The target is ribonuclease H: MLKIYTDGACTGNPGPGGWGVAIYDGDQERTISGGDADTTNNRMELMAAIEGLRATTEQGVVTLYTDSQYVKNGITNWIQSWKRNGWKTAAKKPVKNKDLWLLLDEAVEGREVQWKWVKGHDGDPGNERADELARAAIA

The starting design is a 79-residue minibinder: MSREEALERAEEILERARELLERYRNSPGRSERKLYRMRKYYNSMEEMIEEFKEDSDMDDEQFLEMLEEMFDEMLRIAQ

Here is the predicted structure of the unmutated complex.
């Protein structure tokens, strides 16, 4: 069972940011990360989820951990309405971060992703690891 | 409730979050890691409120409940 921990980091908002992913297959750990010189916190949270899903070769069920309510509510709730209305707000402007939401929607297609919300106060070791990777990757 | 009332309440939650962040930042013995985590929640709330202003498809009650939960997490981190 693959466990994918994701986290984003940003020193300004907007500003330099990074994303981090820690993937556990039993006791084995694999990590990936990346930076962006001009980004936001929510964009880095989205990137971490996208890259975490893209980096797994596992078929079937994966569990994705995030401390981002933005990612969680977007993928589980808001995305349904966005798809129905052509990715536009009521003001007929593109949904913010549409580019990344499209990529995330593609990354989950055909997969069973179990989303798990990590509480910020819990000190979860996997989330701590992803946070370290994200912060180290800040461009 | 109306969208305008929801936005007003969202801005109030954000202001409370800003005040909490400032109080923690000025507290003796503060943890820099805790401060960073609290600031991350605050920044995310700020971004989401800007999106909420533009996106009427976001459900008002669900949005406010999410913001309250994020504020509660900031409180717990600050303990």
């Amino acid at each position: 069972m693959l466990k994918i921990y994701t986290d984003g980091a940003c020193t300004g908002n907007p500003g330099p940011g990074g994303w981090g992913v820690a993937i556990y297959d039993g006791d084995q750990e694999r990590t990936i990360s990346g930076g962006d010189a001009d980004t936001t916190n929510n964009r880095m949270e989205l990137m971490a989820a996208i890259e975490g899903l893209r980096a797994t070769t596992e078929q079937g069920v994966v569990t994705l951990y995030t401390d981002s309510q933005y990612v969680k509510n977007g993928i589980t709730n808001w995305i349904q309405s966005w798809k129905r209305n052509g990715w536009k707000t009521a003001a007929k402007k593109p949904v913010k971060n549409k580019d990344l939401w499209l990529l995330l929607d593609e990354a989950v297609e055909g997969r069973e992703v179990q989303w798990k919300w990590v509480k910020g106060h819990d000190g979860d070791p996997g989330n701590e690891r992803a946070d370290e990777l994200a912060r180290a990757a800040i461009a | 409730m109306s969208r305008e009332e929801a936005l007003e309440r969202a801005e109030e939650i954000l202001e409370r979050a800003r005040e909490l962040l400032e109080r923690y930042r000025n507290s003796p013995g503060r943890s820099e890691r805790k401060l960073y985590r609290m600031r991350k929640y605050y920044n995310s709330m700020e971004e989401m409120i800007e999106e909420f202003k533009e996106d009427s498809d976001m459900d008002d009650e669900q949005f406010l409940e999410m913001l309250e939960e994020m504020f509660d997490e900031m409180l717990r981190i600050a303990q």

The site on the target includes an acidic cluster of Asp7, Glu45 and Asp67, next to a polar patch of Asn13, Thr40, Asn41 and Asn42. Toward one end lie Gly120, His121, Glu128 and Asp131, and toward the other the aromatic Tyr70, Trp78 and Trp82. The binder meets this surface with its second and third helices and the loop between them.

All structures and outcomes here are computed, so however plausible they look, none has been measured. Each step edits the best design so far, called the incumbent, and is compared with it.

## Step 1: M48E/D55H

The binder's Met48, in helix 2, rests against target Tyr70. Its loop residue Asp55 hydrogen-bonds to target Trp82 and touches Thr89. With glutamate and histidine in their places, the design is a far poorer predicted binder, and the starting design stays.

The variant cannot be placed reliably on the target. Putting a charge against an aromatic ring may be costly, but so may losing the aspartate's hydrogen bond.

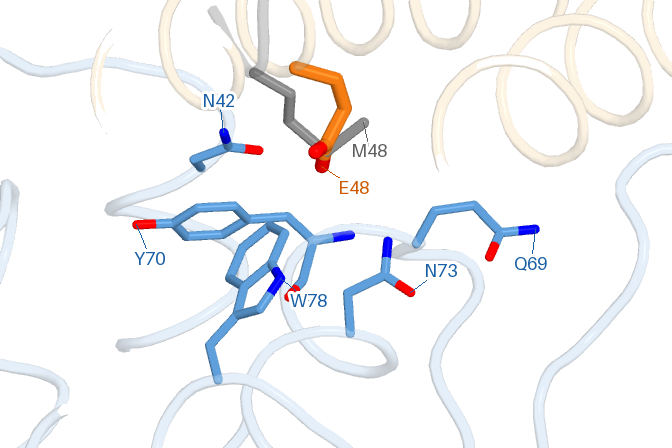
M48E near target Tyr70 and Trp78, with the old side chain in gray, the new one in orange and target residues in blue. Here and below, any dashes link polar atoms that lie close in one sampled model; the description keeps to bonds found in a majority of the models.

## Step 2: M66I

In binder helix 3, Met66 lies against target Gln69, Asn73 and Trp78. Changing it to isoleucine greatly improves predicted binding, and the variant becomes the incumbent.

Ile66 touches only target Asn73 in this model, so added contact does not explain the gain. A shorter, less flexible hydrophobic side chain may simply cost less to hold in place.

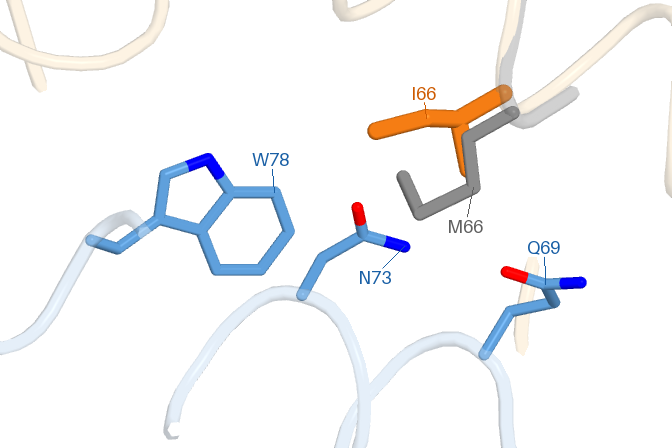
M66I beside target Gln69, Asn73 and Trp78.

## Step 3: R76I

Farther along helix 3, the binder's Arg76 leans on target His121. Isoleucine here leaves predicted binding essentially unchanged, and the incumbent stays.

Ile76 leans on the same histidine, which suggests that this contact does not need a positive charge.

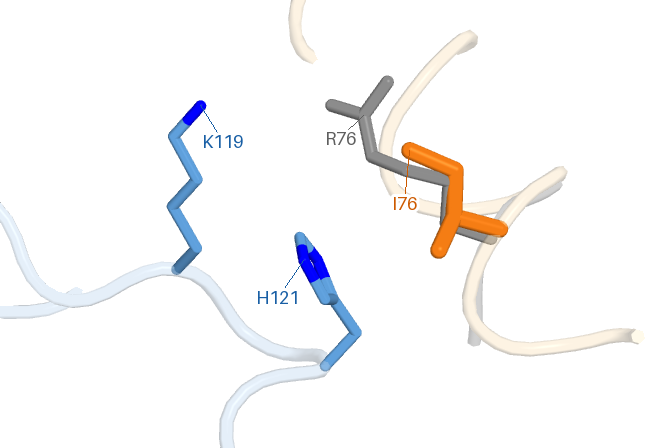
R76I with target Lys119 and His121.

## Step 4: S44H/E69T

The binder's Ser44 hydrogen-bonds to target Asn42, and its Glu69 to target Gln69. The variant with histidine and threonine comes out far behind in the prediction and is dropped.

No dependable model of the complex emerges. Histidine may be too large for the serine's space and threonine too short to reach the glutamine, but the effects cannot be separated.

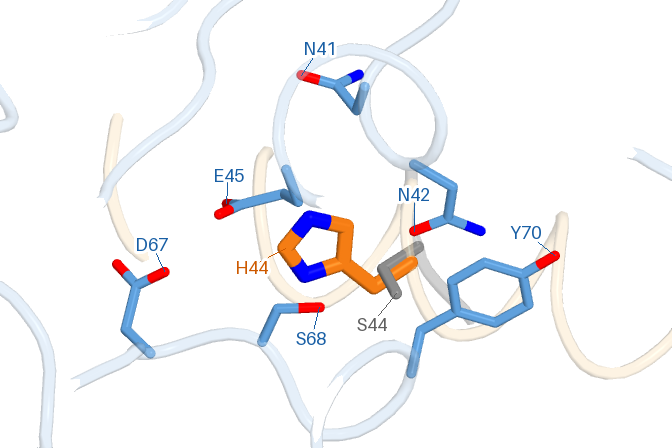
S44H among target Asn41, Asn42, Glu45 and Tyr70.

## Step 5: E46S

Glu46 sits in binder helix 2 and has no consistent contact with the target. A serine there is predicted to be harmless, but it offers no advantage and is not kept.

Ser46 only grazes target Asn13, as might be expected of a position at the edge of the interface.

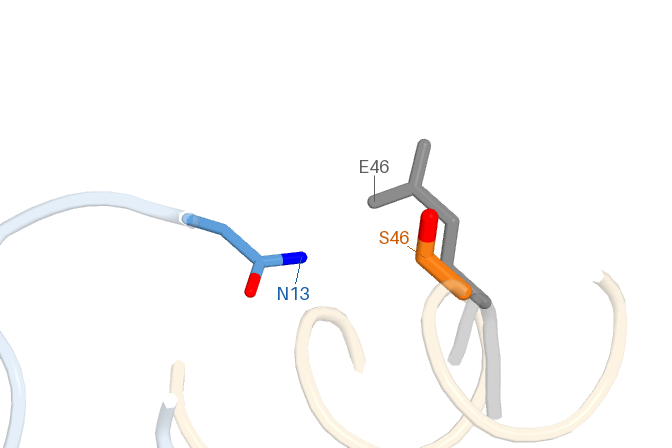
E46S next to target Asn13.

## Step 6: M48F/E69R

Phenylalanine replaces the binder's Met48, which touches target Tyr70, and arginine replaces its Glu69, which bonds to target Gln69. Predicted binding is sharply reduced, so neither edit is carried forward.

The binder's placement is too uncertain to read contacts from. A rigid ring might crowd target Tyr70, or the arginine might be repelled by nearby target Lys119.

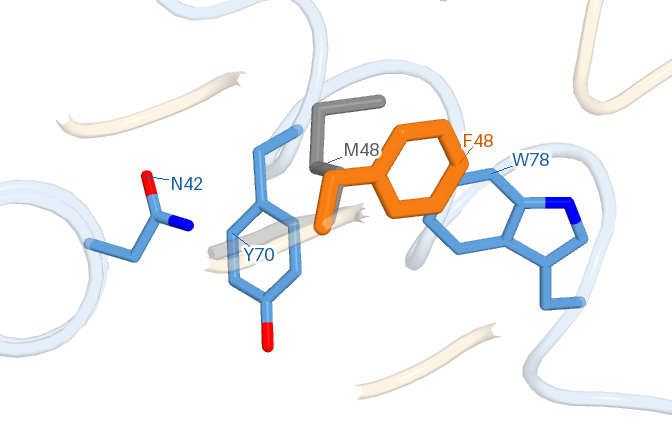
M48F with target Asn42, Tyr70 and Trp78.

## Step 7: K40N/N43D

From helix 2, the binder's Lys40 forms salt bridges with target Asp7, Glu45 and Asp67 and a hydrogen bond to the backbone of Gly8. Binder Asn43 sits against target Asn13. The edited pair is far inferior by the score and is discarded.

Asn40 merely touches target Asn41, while Asp43 stays against target Asn13 with a backbone hydrogen bond. Binder Tyr41 also loses its bond to the target's Gly120 backbone. The likeliest cause is electrostatic: the acidic cluster loses its positive partner just as another negative charge arrives nearby.

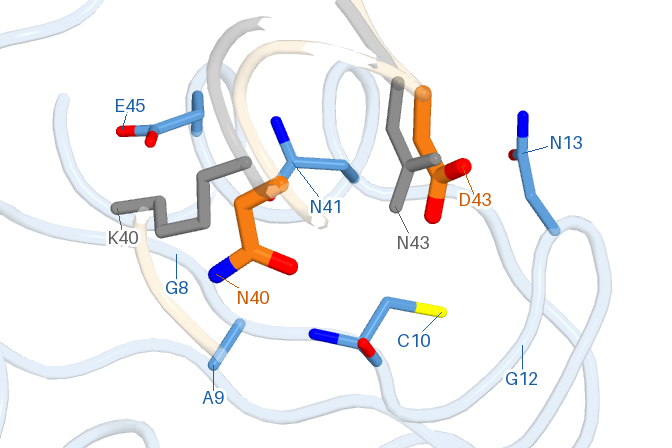
K40N/N43D with target Gly8, Asn13, Asn41 and Glu45.

## Step 8: D72T/E73D

In binder helix 3, Asp72 has no regular partner on the target. Its neighbor Glu73 touches target Lys119 and hydrogen-bonds to His121 and the Gly120 backbone. Together the edits are predicted to be helpful, and both join M66I in the incumbent.

Thr72 remains away from the interface, and Asp73 just rests on target His121. These contacts do not account for the improvement, and neither edit can be credited alone.

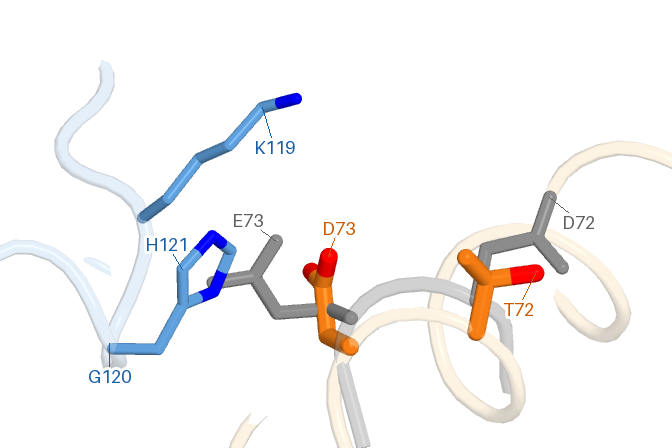
D72T/E73D with target Lys119, Gly120 and His121.

## Step 9: R37Y/E51L

The binder's Arg37 pairs with target Asp67, Glu128 and Asp131 and hydrogen-bonds to Asn127. Down the same helix, its Glu51 bonds to target Tyr70 and lies against Lys96. Swapping in tyrosine and leucine gives a much poorer predicted binder, and the incumbent stands.

The prediction settles on no trustworthy arrangement. Tyrosine cannot supply arginine's charge and leucine's side chain cannot hydrogen-bond, so either edit could be responsible.

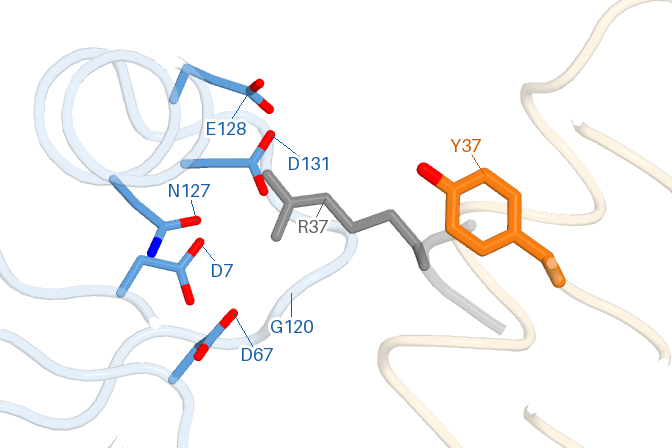
R37Y, laid onto the earlier design's pose, near target Asp67, Asn127, Glu128 and Asp131.

## Step 10: M58R

Met58, in the binder's loop, lies on target Trp78. With arginine there, the design comes out about level in the prediction, and the incumbent keeps methionine.

Arg58 lies on the same ring. Elsewhere, binder Met48 gains contact with that tryptophan, while binder Asn43 loses a backbone hydrogen bond to target Asn13. Arginine's long side chain can probably stand in for methionine's.

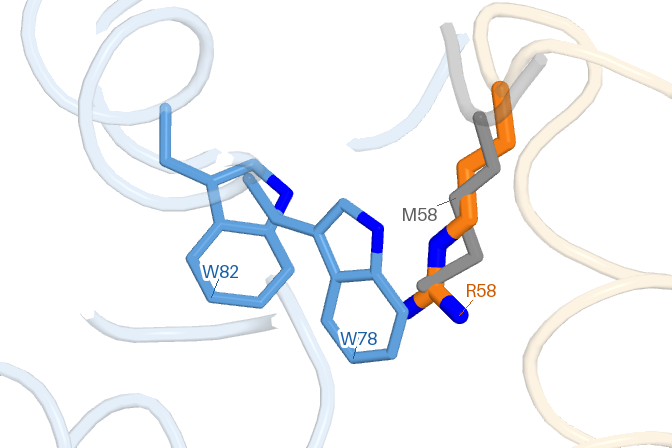
M58R beside target Trp78 and Trp82.

## Step 11: R33Y/E69L

The binder's Arg33, in helix 2, forms salt bridges with target Glu128 and Asp131, though it sits close to the positive Arg135. Binder Glu69 bonds to target Gln69. This pair of edits is predicted to be harmful and is set aside.

Tyr33 hydrogen-bonds to target Asp131 and rests against Arg135, and binder Arg37 picks up contact with target Gly120. Leu69 finds no lasting partner. Relief from charge repulsion apparently does not make up for the lost salt bridges and glutamate hydrogen bond.

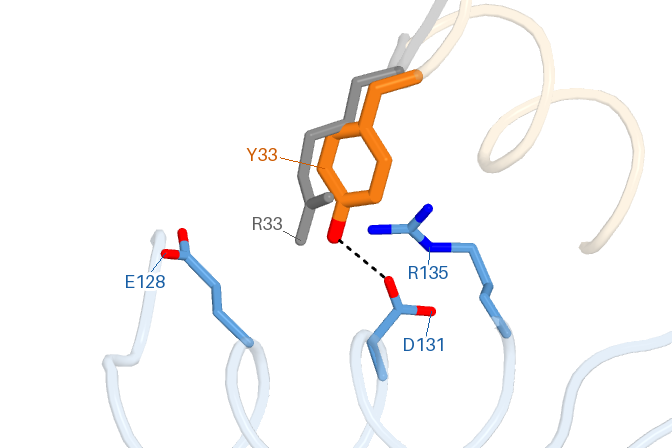
R33Y with target Glu128, Asp131 and Arg135.

## Step 12: S44A/M58Q

Alanine removes the hydroxyl that binder Ser44 offers to target Asn42, and glutamine replaces binder Met58 on target Trp78. Predicted binding is reduced, leaving the incumbent in place.

Ala44 only brushes target Asn41 and Asn42, while Gln58 keeps the tryptophan contact. Among other shifts, binder Tyr36 gains a hydrogen bond to the target's Cys10 backbone, and binder Gln62 loses its bond to target Asn77. Since position 58 tolerates arginine, the missing hydroxyl is the stronger suspect, though it is not tested alone.

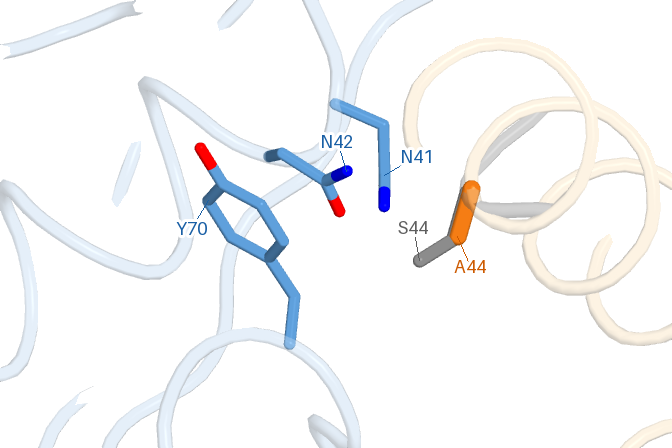
S44A near target Asn41, Asn42 and Tyr70.

## Step 13: K40N/M70E

The binder's Lys40, partner to the target's acidic cluster, again becomes asparagine. This time its Met70, which touches target Gln69 from helix 3, becomes glutamate. The result falls far behind in the prediction and is rejected.

Glu70 still touches the glutamine, but Asn40 retains only the contact with target Asn41. Both variants containing K40N lose the salt bridges and fare badly, which points to the lysine without clearing the accompanying edits.

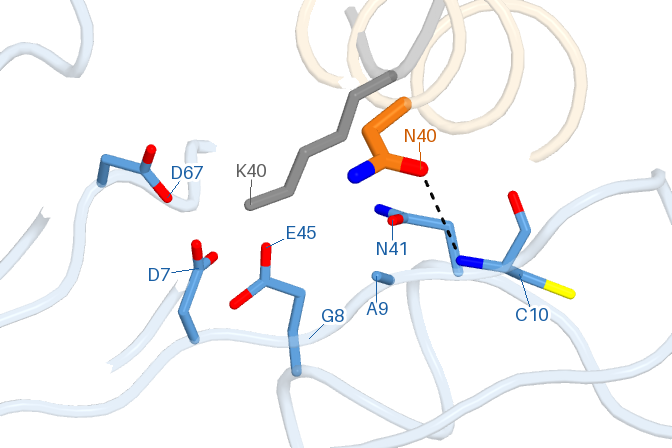
K40N with target Asp7, Asn41, Glu45 and Asp67.

## Step 14: E47R/E54R

In helix 2, the binder's Glu47 hydrogen-bonds to target Asn13, Thr40 and Asn42, and to the backbone of Asn41 and Asn42. Binder Glu54 has a salt bridge to target Lys93 and a backbone hydrogen bond with Thr89. Reversing both charges is predicted to be very harmful, and the glutamates stay.

The binder adopts a different pose, with Arg47 against target Gln69 and Trp117 and Arg54 out of regular contact. Backbone NH groups need an acceptor such as a carboxylate, so arginine probably cannot sustain the original network.

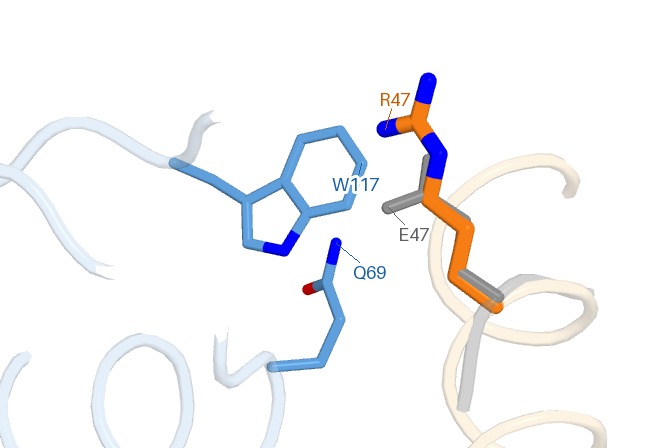
E47R near target Gln69 and Trp117, with the old binder laid onto the new pose.

## Step 15: Q62H/R76I

At opposite ends of helix 3, the binder's Gln62 hydrogen-bonds to target Asn77 and its Arg76 touches target His121. Histidine and isoleucine make a better predicted binder, which takes over as the incumbent.

Both new residues preserve those contacts, and binder Ile66 now also reaches target Gln69 and Trp78. The helix may be seated more snugly. R76I alone made little difference in step 3, which hints at a role for His62, although that comparison used an earlier incumbent.

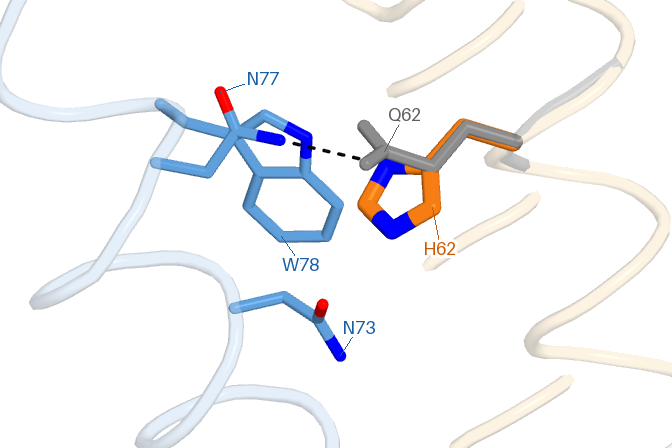
Q62H beside target Asn73, Asn77 and Trp78.

## Step 16: S44L/M58I

Branched hydrophobic residues replace the binder's Ser44, bonded to target Asn42, and its Met58, resting on target Trp78. By the score this variant is much inferior, and it goes no further.

Ile58 holds on to the tryptophan, while Leu44 touches target Asn41 without the serine's hydrogen bond. Binder Lys40 loses contact with that same Asn41, and binder Arg33 loses its salt bridge to target Asp131. A bulky nonpolar group in the polar patch may disturb the fit along helix 2, though M58I could contribute.

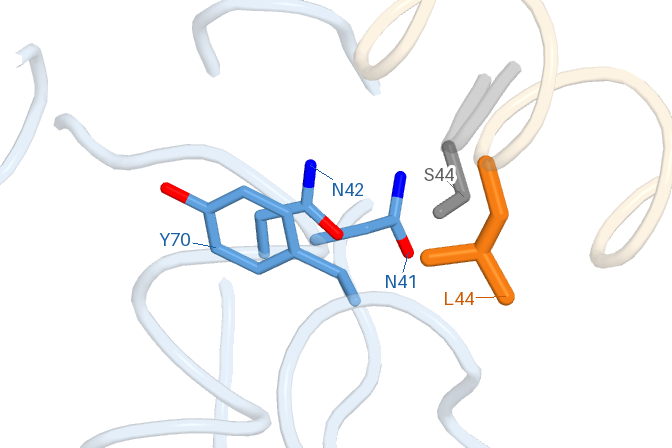
S44L with target Asn41, Asn42 and Tyr70.

## Step 17: D55N/E69D

The binder's Asp55 accepts a hydrogen bond from target Trp82, and its Glu69 bonds to target Gln69 and pairs with Lys119. One edit removes a charge and the other shortens a side chain. The variant comes out behind in the prediction and is not adopted.

Asn55 touches target Thr89 instead of bonding to the tryptophan, and Asp69 scarcely reaches target Gln69. Binder Glu47 also loses its bond to target Asn13, and binder Glu51 parts from target Tyr70. Even conservative edits seem able to undo contacts that depend on charge and reach.

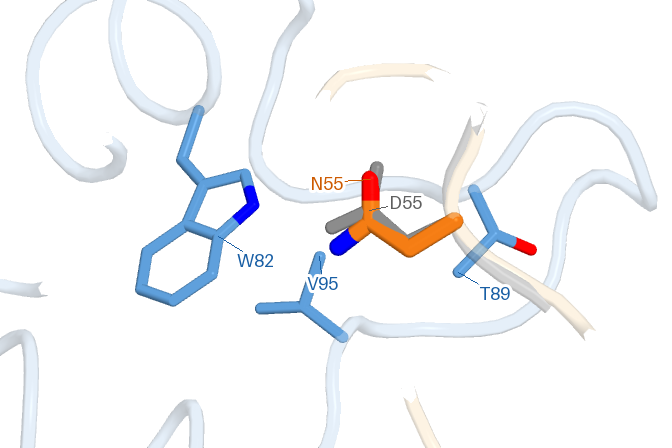
D55N near target Trp82, Thr89 and Val95.

## Step 18: E47Y/E54K

Tyrosine replaces the binder's Glu47 in the network around target Asn42, and lysine replaces its Glu54, now resting on target Thr89. Predicted binding is greatly reduced, and the incumbent is retained.

No convincing placement is found, so the new contacts are unknown. As in step 14, losing the carboxylate at position 47 is a plausible cause, but both variants also put a positive charge near target Lys93.

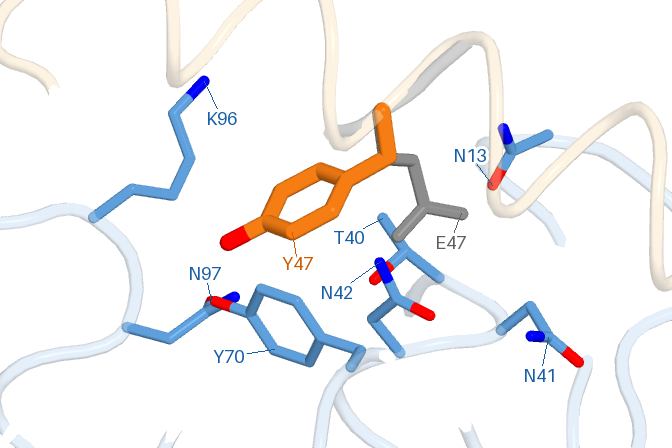
E47Y, laid onto the earlier design's pose, near target Asn13, Thr40, Asn41 and Asn42.

## What the predictions favor

The best design comes from step 15. It carries Q62H/M66I/D72T/E73D/R76I and is a far better predicted binder than the start.

Its sequence is: MSREEALERAEEILERARELLERYRNSPGRSERKLYRMRKYYNSMEEMIEEFKEDSDMDDEHFLEILEEMFTDMLIIAQ

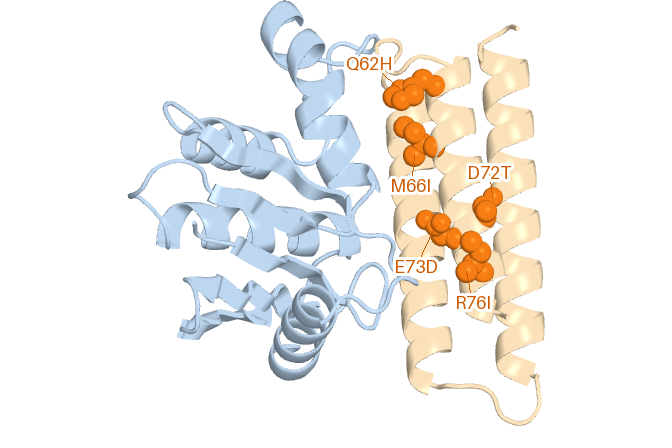
The final complex, with the target in pale blue, the binder in pale orange and side chains that differ from the start as orange spheres.

The predictions favor a charged, polar face on binder helix 2. Lys40 meets the target's acidic cluster, while Glu47 and the small Ser44 hydrogen-bond to its asparagine-rich patch. The binder's Arg33 and Arg37 pair with acids around target Glu128, and its Met48 and Glu51 cover target Tyr70. Beyond that helix, binder Asp55 suits target Trp82, and binder Glu69 has the length to reach target Gln69 and Lys119. These positions were all edited in pairs, so their individual importance is inferred.

The predicted gains all come from binder helix 3. Isoleucine at 66 is the only edit shown to help on its own, while Thr72 with Asp73, and His62 with Ile76, help as pairs. Binder positions 46, 58 and 76 each tolerate a quite different side chain.

Against this target, the predictions favor refining the fit of helix 3 while preserving the polar contacts. That means avoiding edits that neutralize or reverse the paired charges, shorten the binder's Glu69, or replace its Ser44 with something bulky or nonpolar.